# Substitutions in a minibinder against bacterial arsenate reductase

Target, arsenate reductase: MSLTVYGIPSCGTVKKARSWLEGARRPHTFADFRQTPPSAGQVKAWVAKFGARALRNTSGGSYRALGPEKETWSEAEWTAAFADDPMLIKRPVIERDGVPVIVGWNLEDAEIKARLG

Starting binder, 67 residues: DLFEEFEEMVWKEVNEVFDRIFDRVESLESENKKEIILKIAEIRYDVDKKLEKILKEIKKLFEELEQ

Modelled complex:
């Protein structure tokens, strides 16, 4: 079983997620969005799993820089936008054995454990 | 960082308010729904830009406290 955490290393929620995994003795690989951006295929799989709404980094400057029409974009349009600029993606995104299982870090411990196996 | 936590909280609250507004409008049966959603989106965009300016000013004050 392998865990991969995608995000930005300096991000507070990413730090919290990684600290939790270390404390629970769950080894993981970290993938920096800027250094190893997710492929278009990975983004499509993430949108299929979570929906575009759950993946939107609405607290980020990149999101606010988009024009107001972003609020009417389809999932296909969001998928293309995420693939073009991973800073639009909420972090962390966590994959277990290559399968996306968590986006963000706001779940109760029991739910986190259920998703990580 | 105290200011970063404050800013994150502010954006979370704004996002929640507008998410509820958009969800309420999406649930309505109206022929001009898309036009209304776009108008509210323009308001959201203006709110975001004004709030960015306000937060930049507050950040400067936080930086003065750390001197």
């Amino acid at each position: 079983m392998s865990l991969t955490v995608y995000g930005i290393p300096s991000c507070g929620t990413v730090k919290k997620a990684r600290s939790w995994l270390e404390g629970a003795r769950r080894p993981h690989t970290f993938a920096d969005f800027r250094q190893t951006p997710p492929s278009a295929g990975q983004v499509k799989a993430w949108v299929a799993k979570f929906g575009a709404r759950a993946l939107r980094n609405t607290s980020g400057g990149s999101y606010r820089a988009l024009g107001p029409e972003k609020e009417t974009w389809s999932e296909a349009e969001w998928t293309a936008a995420f693939a073009d600029d991973p800073m639009l993606i909420k972090r962390p995104v966590i994959e277990r054995d290559g399968v996306p299982v968590i986006v963000g870090w706001n779940l109760e411990d029991a739910e986190i454990k259920a998703r990580l196996g | 960082d105290l200011f970063e936590e404050f800013e994150e909280m502010v954006w979370k609250e704004v996002n929640e308010v507008f998410d509820r507004i958009f969800d309420r409008v999406e649930s309505l049966e109206s022929e001009n729904k898309k036009e209304i959603i776009l108008k509210i989106a323009e308001i959201r965009y203006d709110v975001d830009k004004k709030l960015e300016k306000i937060l930049k000013e507050i950040k400067k004050l936080f930086e003065e406290l750390e001197q």

The site on the target comprises the helical residues R53, Y63, R64, A65, P68, E69, E71 and T72 and the loop residues R56, T58, S59, L66 and G67. It offers charged side chains, small hydroxyl groups and some nonpolar surface, and the binder meets it with two helices. All structures here are computer models, and every effect on binding is predicted from them rather than measured.

Each variant is made from, and compared with, the best design so far, called the reference. The starting binder is the first reference.

## L38->E and E42->D

In helix 2 of the binder, L38 rests against target E69 and T72, and E42 lies against target P68. If the binder is edited by L38->E and E42->D, it is predicted to bind less strongly, so the reference stands.

The model cannot place this variant reliably, which leaves its contacts unknown. A new carboxylate near target E69 could be repelled, and the shorter aspartate might not reach P68, but the two effects cannot be separated.

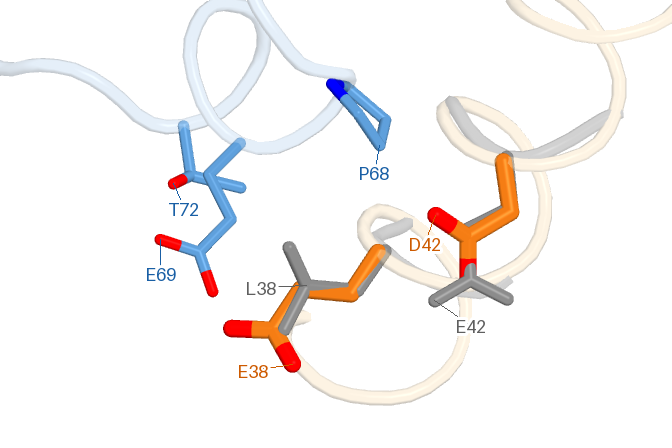
L38->E and E42->D, laid onto the earlier design's pose near target P68, E69 and T72, with old side chains gray, new ones orange and target residues blue. Dashes in these pictures mark polar contacts in a single prediction; the text goes by what most predictions agree on, which may be fewer bonds.

## N15->S

Binder N15, in helix 1, sits against target T58 and hydrogen bonds to T58, its backbone and S59. Consider N15->S. Relative to the reference, the predicted affinity is greatly raised, and this variant becomes the reference.

Serine nestles against T58 and S59 without the asparagine's hydrogen bonds. Meanwhile, binder D19 gains packing and a hydrogen bond with T58, and binder K34 reaches target T72. The smaller side chain probably lets the helix settle more favorably against the loop, so that giving up hydrogen bonds at one position improves the fit elsewhere.

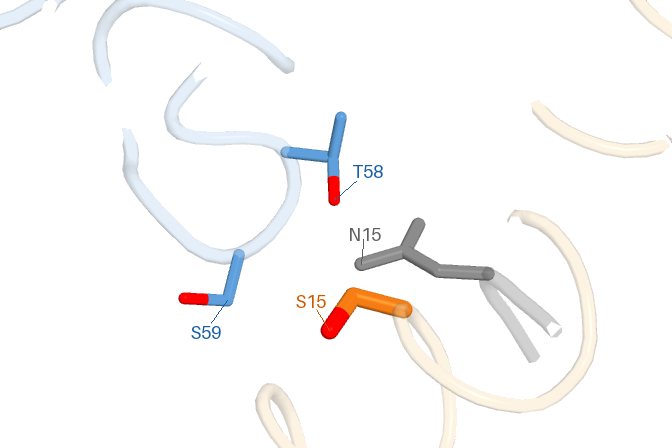
N15->S beside target T58 and S59.

## D48->E

Binder D48, in helix 2, lies against target R64. Computed against the reference, D48->E is negative for binding and is not kept.

Glutamate, with the same charge and an extra methylene group, still touches R64, and binder R44 gains a salt bridge with target E71. These contacts do not explain the loss.

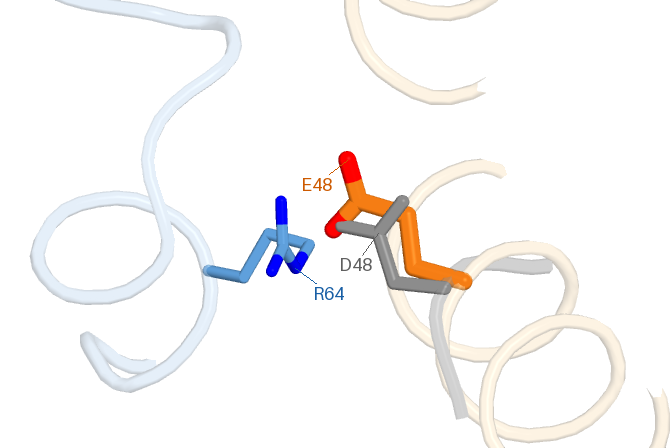
D48->E beside target R64.

## W11->E

Binder W11, in helix 1, lays its indole ring against target S59 and R64. The W11->E variant, set against the reference, is predicted to be a far weaker binder and is discarded.

No dependable binding arrangement emerges. Although glutamate could in principle pair with arginine, it lacks the broad, flat surface of tryptophan, and that surface is probably what this part of the site needs.

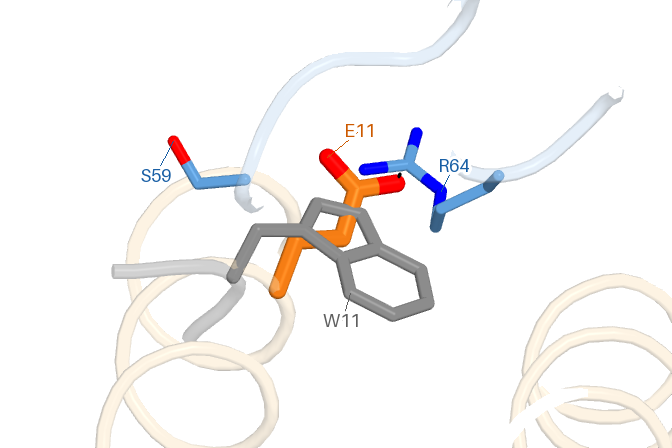
W11->E beside target S59 and R64.

## W11->T and E26->Y

Both positions lie in binder helix 1, where W11 covers target S59 and R64 and E26 only grazes target R53. The computed result for W11->T with E26->Y is much weaker binding, and neither substitution is kept.

T11 hardly reaches S59 or R64, whereas Y26 packs against R53 and hydrogen bonds to the backbone of target E71. Given the result for W11->E, losing the indole is the likelier cause, though this pair does not isolate it.

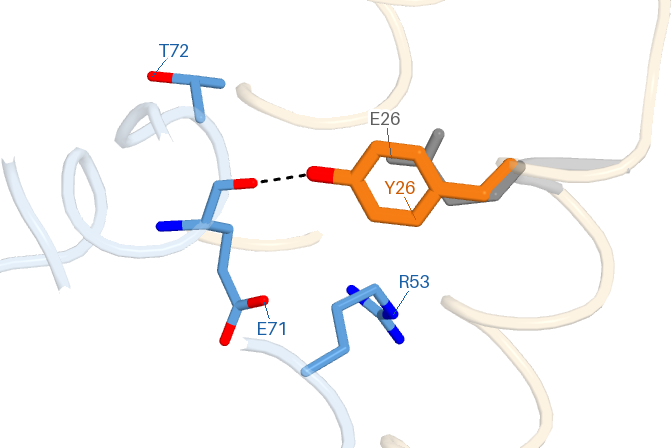
E26->Y near target R53, E71 and T72.

## Y45->D

Binder Y45, in helix 2, covers target G67 and P68. If the binder is edited by Y45->D, it is expected to bind about as strongly, and the reference keeps its tyrosine.

Aspartate leaves G67 and P68 and merely brushes target R64. The tyrosine's packing may contribute little, or a negative charge near the arginine may offset its loss. Either way, an aromatic ring at an interface is not necessarily an anchor.

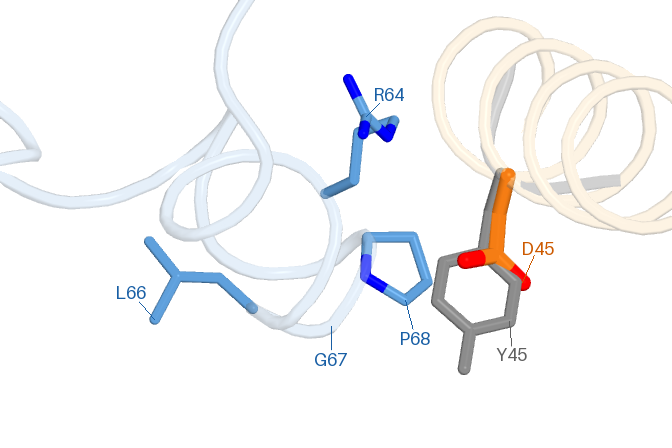
Y45->D near target R64, L66, G67 and P68.

## E26->Y and E52->K

Binder E26 makes only slight contact with target R53, while E52, in helix 2, forms a salt bridge with target R64. Consider E26->Y together with E52->K. The predicted affinity is lowered, and the reference is unchanged.

Y26 again lies against R53 and hydrogen bonds to the target E71 backbone, but K52 finds no lasting partner. Replacing a salt bridge with a like charge near R64 is a plausible cause, although a cost from the tyrosine cannot be excluded.

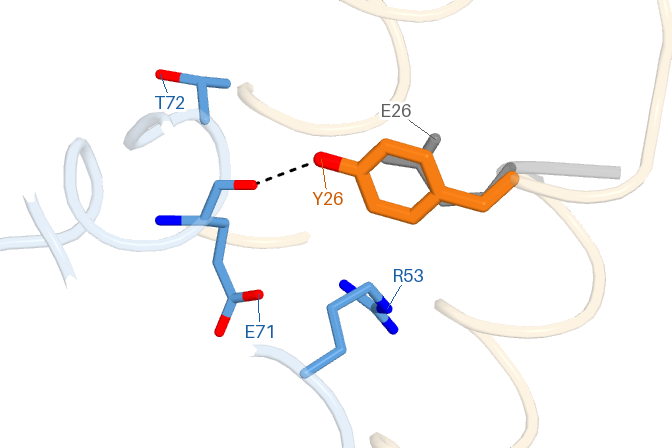
E26->Y beside target R53, E71 and T72.

## D19->N

Binder D19, in helix 1, touches target T58 and hydrogen bonds to it. Computed against the reference, D19->N is essentially flat for binding, so D19 stays.

Asparagine preserves both interactions, and binder S15 gains a hydrogen bond to T58. Since the amide resembles the acid in size and shape, the position appears to need a hydrogen-bonding group more than a charge.

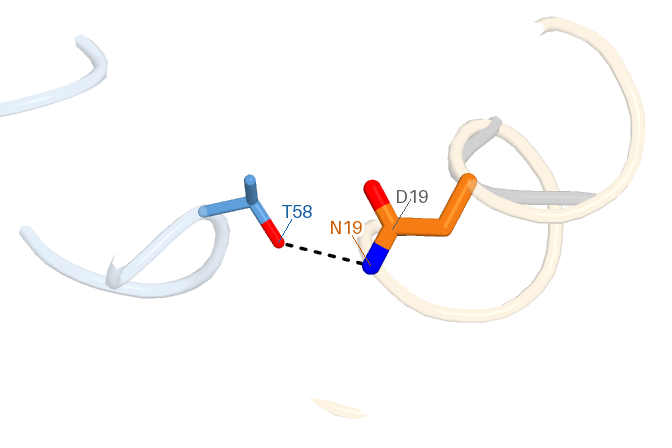
D19->N beside target T58.

## S15->T and L38->R

Binder S15 fits against target T58 and S59, and binder L38 contacts target T72. The variant with S15->T and L38->R is predicted to be a far weaker binder than the reference and is set aside.

T15 touches and hydrogen bonds to T58, while R38 makes no persistent target contact. Binder D19 leaves T58 for a salt bridge with target R56, binder K34 loses T72, and binder E52 gains packing against target R64. This resembles the starting interface, suggesting that threonine's extra methyl group undoes the fit that serine allowed. Losing the leucine may also contribute.

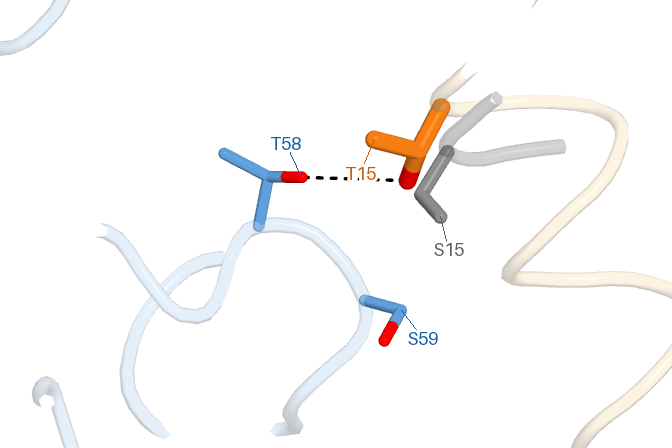
S15->T beside target T58 and S59.

## F22->W and D48->E

Binder F22, in helix 1, rests on target E71, and binder D48 on target R64. For F22->W with D48->E, the computation gives weaker binding, and both are rejected.

The new residues keep the same partners. Binder S15 gains a hydrogen bond to target T58 as D19 loses its hold there, and binder R44 forms a salt bridge with E71. Because D48->E is unfavorable alone, the loss cannot be assigned to the tryptophan, which at least fails to rescue it.

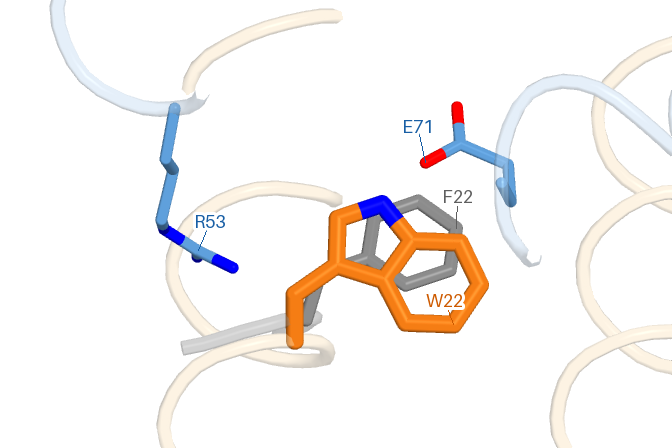
F22->W near target R53 and E71.

## F22->L and A41->G

Binder F22 contacts target E71 from helix 1, and A41 contacts target P68 and E71 from helix 2. If the binder is edited by F22->L and A41->G, it is predicted to bind more strongly. This variant becomes the reference, carrying S15, L22 and G41.

L22 still rests on E71, while G41 is almost out of contact with P68 and E71. Binder R44 gives up a hydrogen bond to the target T58 backbone, packs against target Y63 and forms a salt bridge with E71. Binder L38 loses target T72. Less bulk around E71 may permit a better fit, but this variant cannot show which substitution matters. The salt bridge is no guarantee of improvement, since it also appears with D48->E.

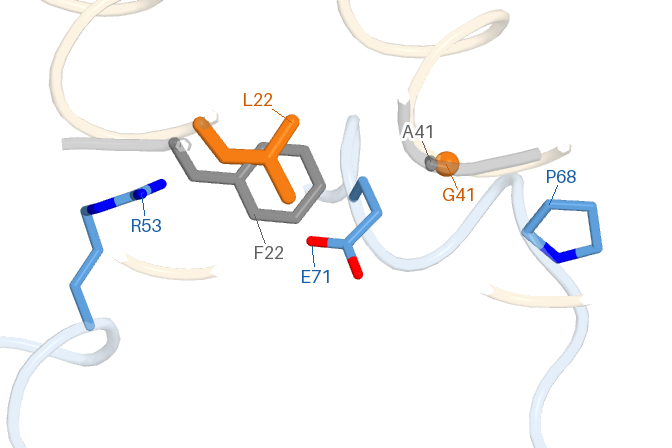
F22->L and A41->G near target R53, P68 and E71.

## E52->L

Binder E52 still forms its salt bridge with target R64. Consider E52->L. Relative to the reference, the modelled affinity is lowered, so glutamate is retained.

Leucine has no stable contact with the target, although binder I37 gains one with target T72. This single substitution agrees with the variant containing E52->K and suggests that the charge pairing with R64 is useful.

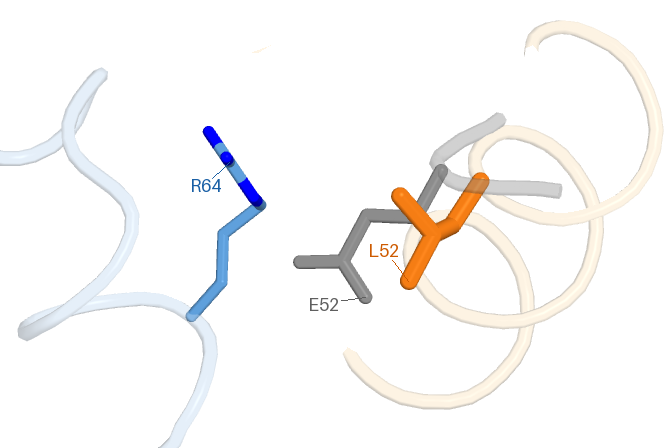
E52->L near target R64.

## D23->Y

Binder D23, in helix 1, forms a salt bridge with target R53. Computed against the reference, D23->Y is roughly neutral for binding and is not carried forward.

Tyrosine packs against R53, and binder E26 takes over the salt bridge, while binder W11 loses contact with target S59. The neighboring acid, about a helical turn away, probably compensates for the missing aspartate.

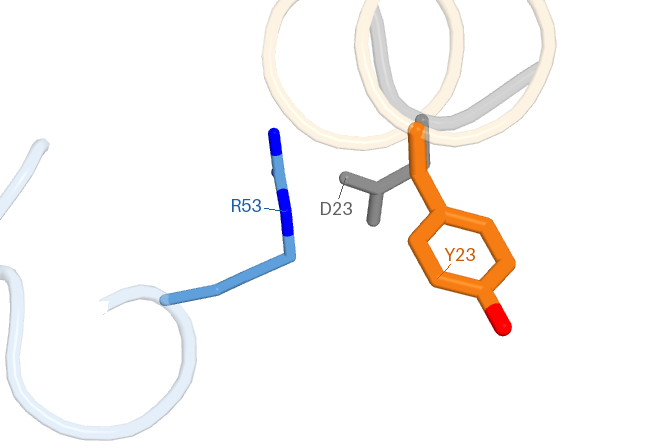
D23->Y beside target R53.

## W11->L

Binder W11 spans target S59 and R64 in the reference. The W11->L variant is predicted to be a weaker binder, and tryptophan stays.

Leucine keeps the contact with R64 but not S59, and binder Y45 gains contact with target L66. The penalty is milder than in the glutamate and threonine variants, although those come from an earlier reference. A nonpolar side chain seems to do part of the job, with the large ring doing it best.

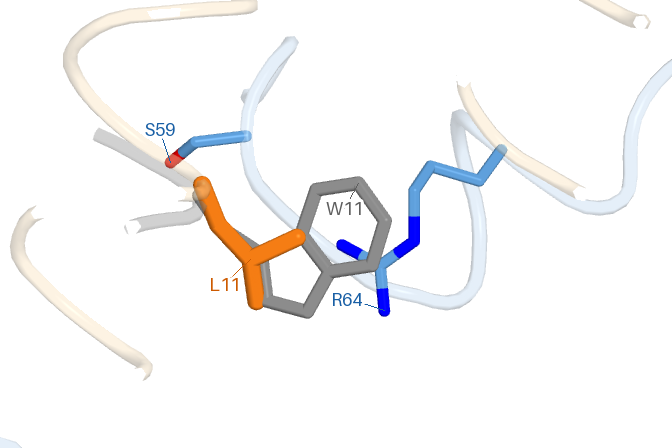
W11->L near target S59 and R64.

## G41->A

Binder G41 scarcely contacts target P68 and E71. For G41->A, which restores the starting residue, the computed outcome is weaker binding, so glycine remains.

Alanine regains the packing against P68 and E71, and binder L38 returns to target T72. This reversal isolates position 41: with L22 present, glycine is preferred, despite making less contact and usually being less favorable in a helix. The methyl group may hinder the best seating of helix 2. The separate contribution of F22->L remains unknown.

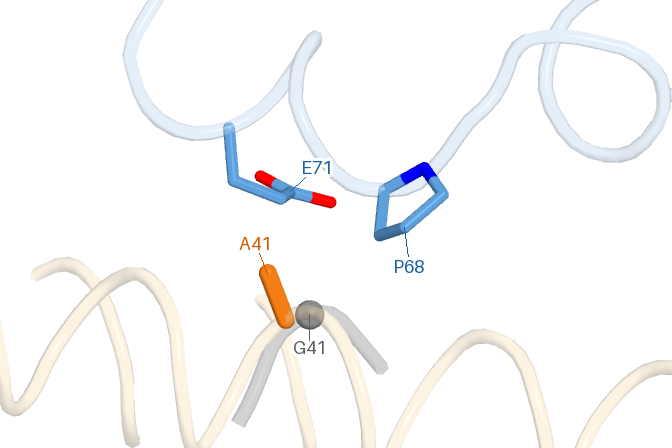
G41->A beside target P68 and E71.

## D23->P and I37->V

Binder D23 pairs with target R53, and I37, in helix 2, lies against target E71. If the binder is edited by D23->P and I37->V, it is expected to bind about equally well, and the reference stands.

P23 touches R53, V37 keeps the contact with E71, and binder L38 gains target T72. Binder E26 again supplies the salt bridge to R53, which may explain the tolerance. Proline commonly disrupts helices, so this result says little about how well the binder would fold.

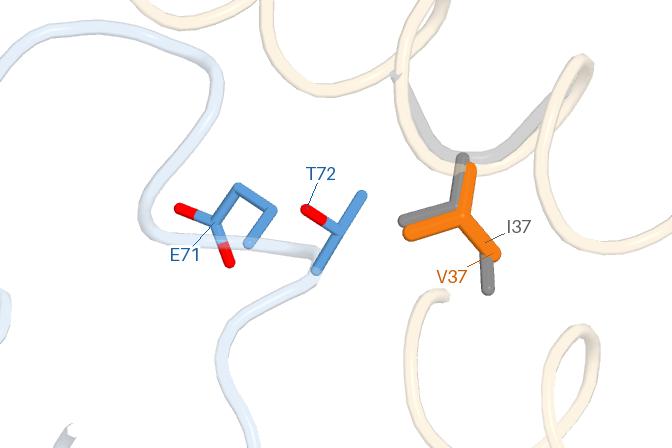
I37->V near target E71 and T72.

## What the predictions favor

The best design overall carries N15->S, F22->L and A41->G. It is predicted to bind far more strongly than the starting binder, and its interface is modelled with confidence.

Final binder: DLFEEFEEMVWKEVSEVFDRILDRVESLESENKKEIILKIGEIRYDVDKKLEKILKEIKKLFEELEQ

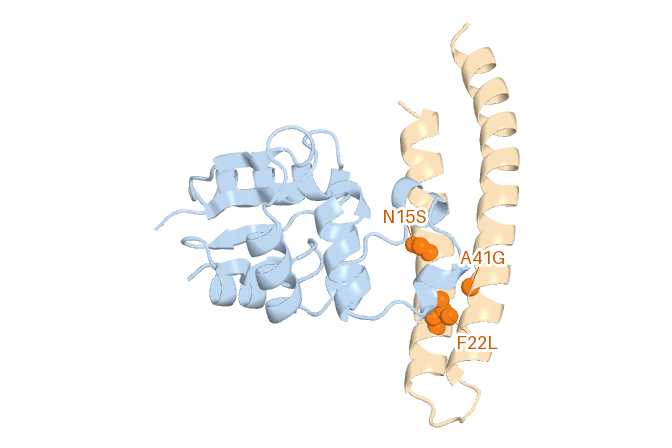
The whole final complex, with the target pale blue, the binder pale orange and side chains that differ from the start shown as orange spheres.

The predictions favor a binder that holds target R64 with a broad ring at position 11, an acid at 52 and aspartate rather than glutamate at 48. Against the target's T58 and S59 loop, they favor a small serine at binder position 15, supported by a hydrogen-bonding aspartate or asparagine at 19. Near target P68 and E71 they favor glycine at binder position 41, accompanied here by L22 and by R44, which reaches target Y63 and E71. Binder positions 23 and 45 are more forgiving, the former perhaps because E26 can pair with target R53.

The changes to avoid are shrinking or charging W11, removing the acid at 52, lengthening D48 and adding bulk at 15 or 41. A charge at binder position 38 is also suspect, though it appears only alongside other substitutions. In these models, the target rewards a ring and acids around R64, with small side chains where the binder's helices need room to settle.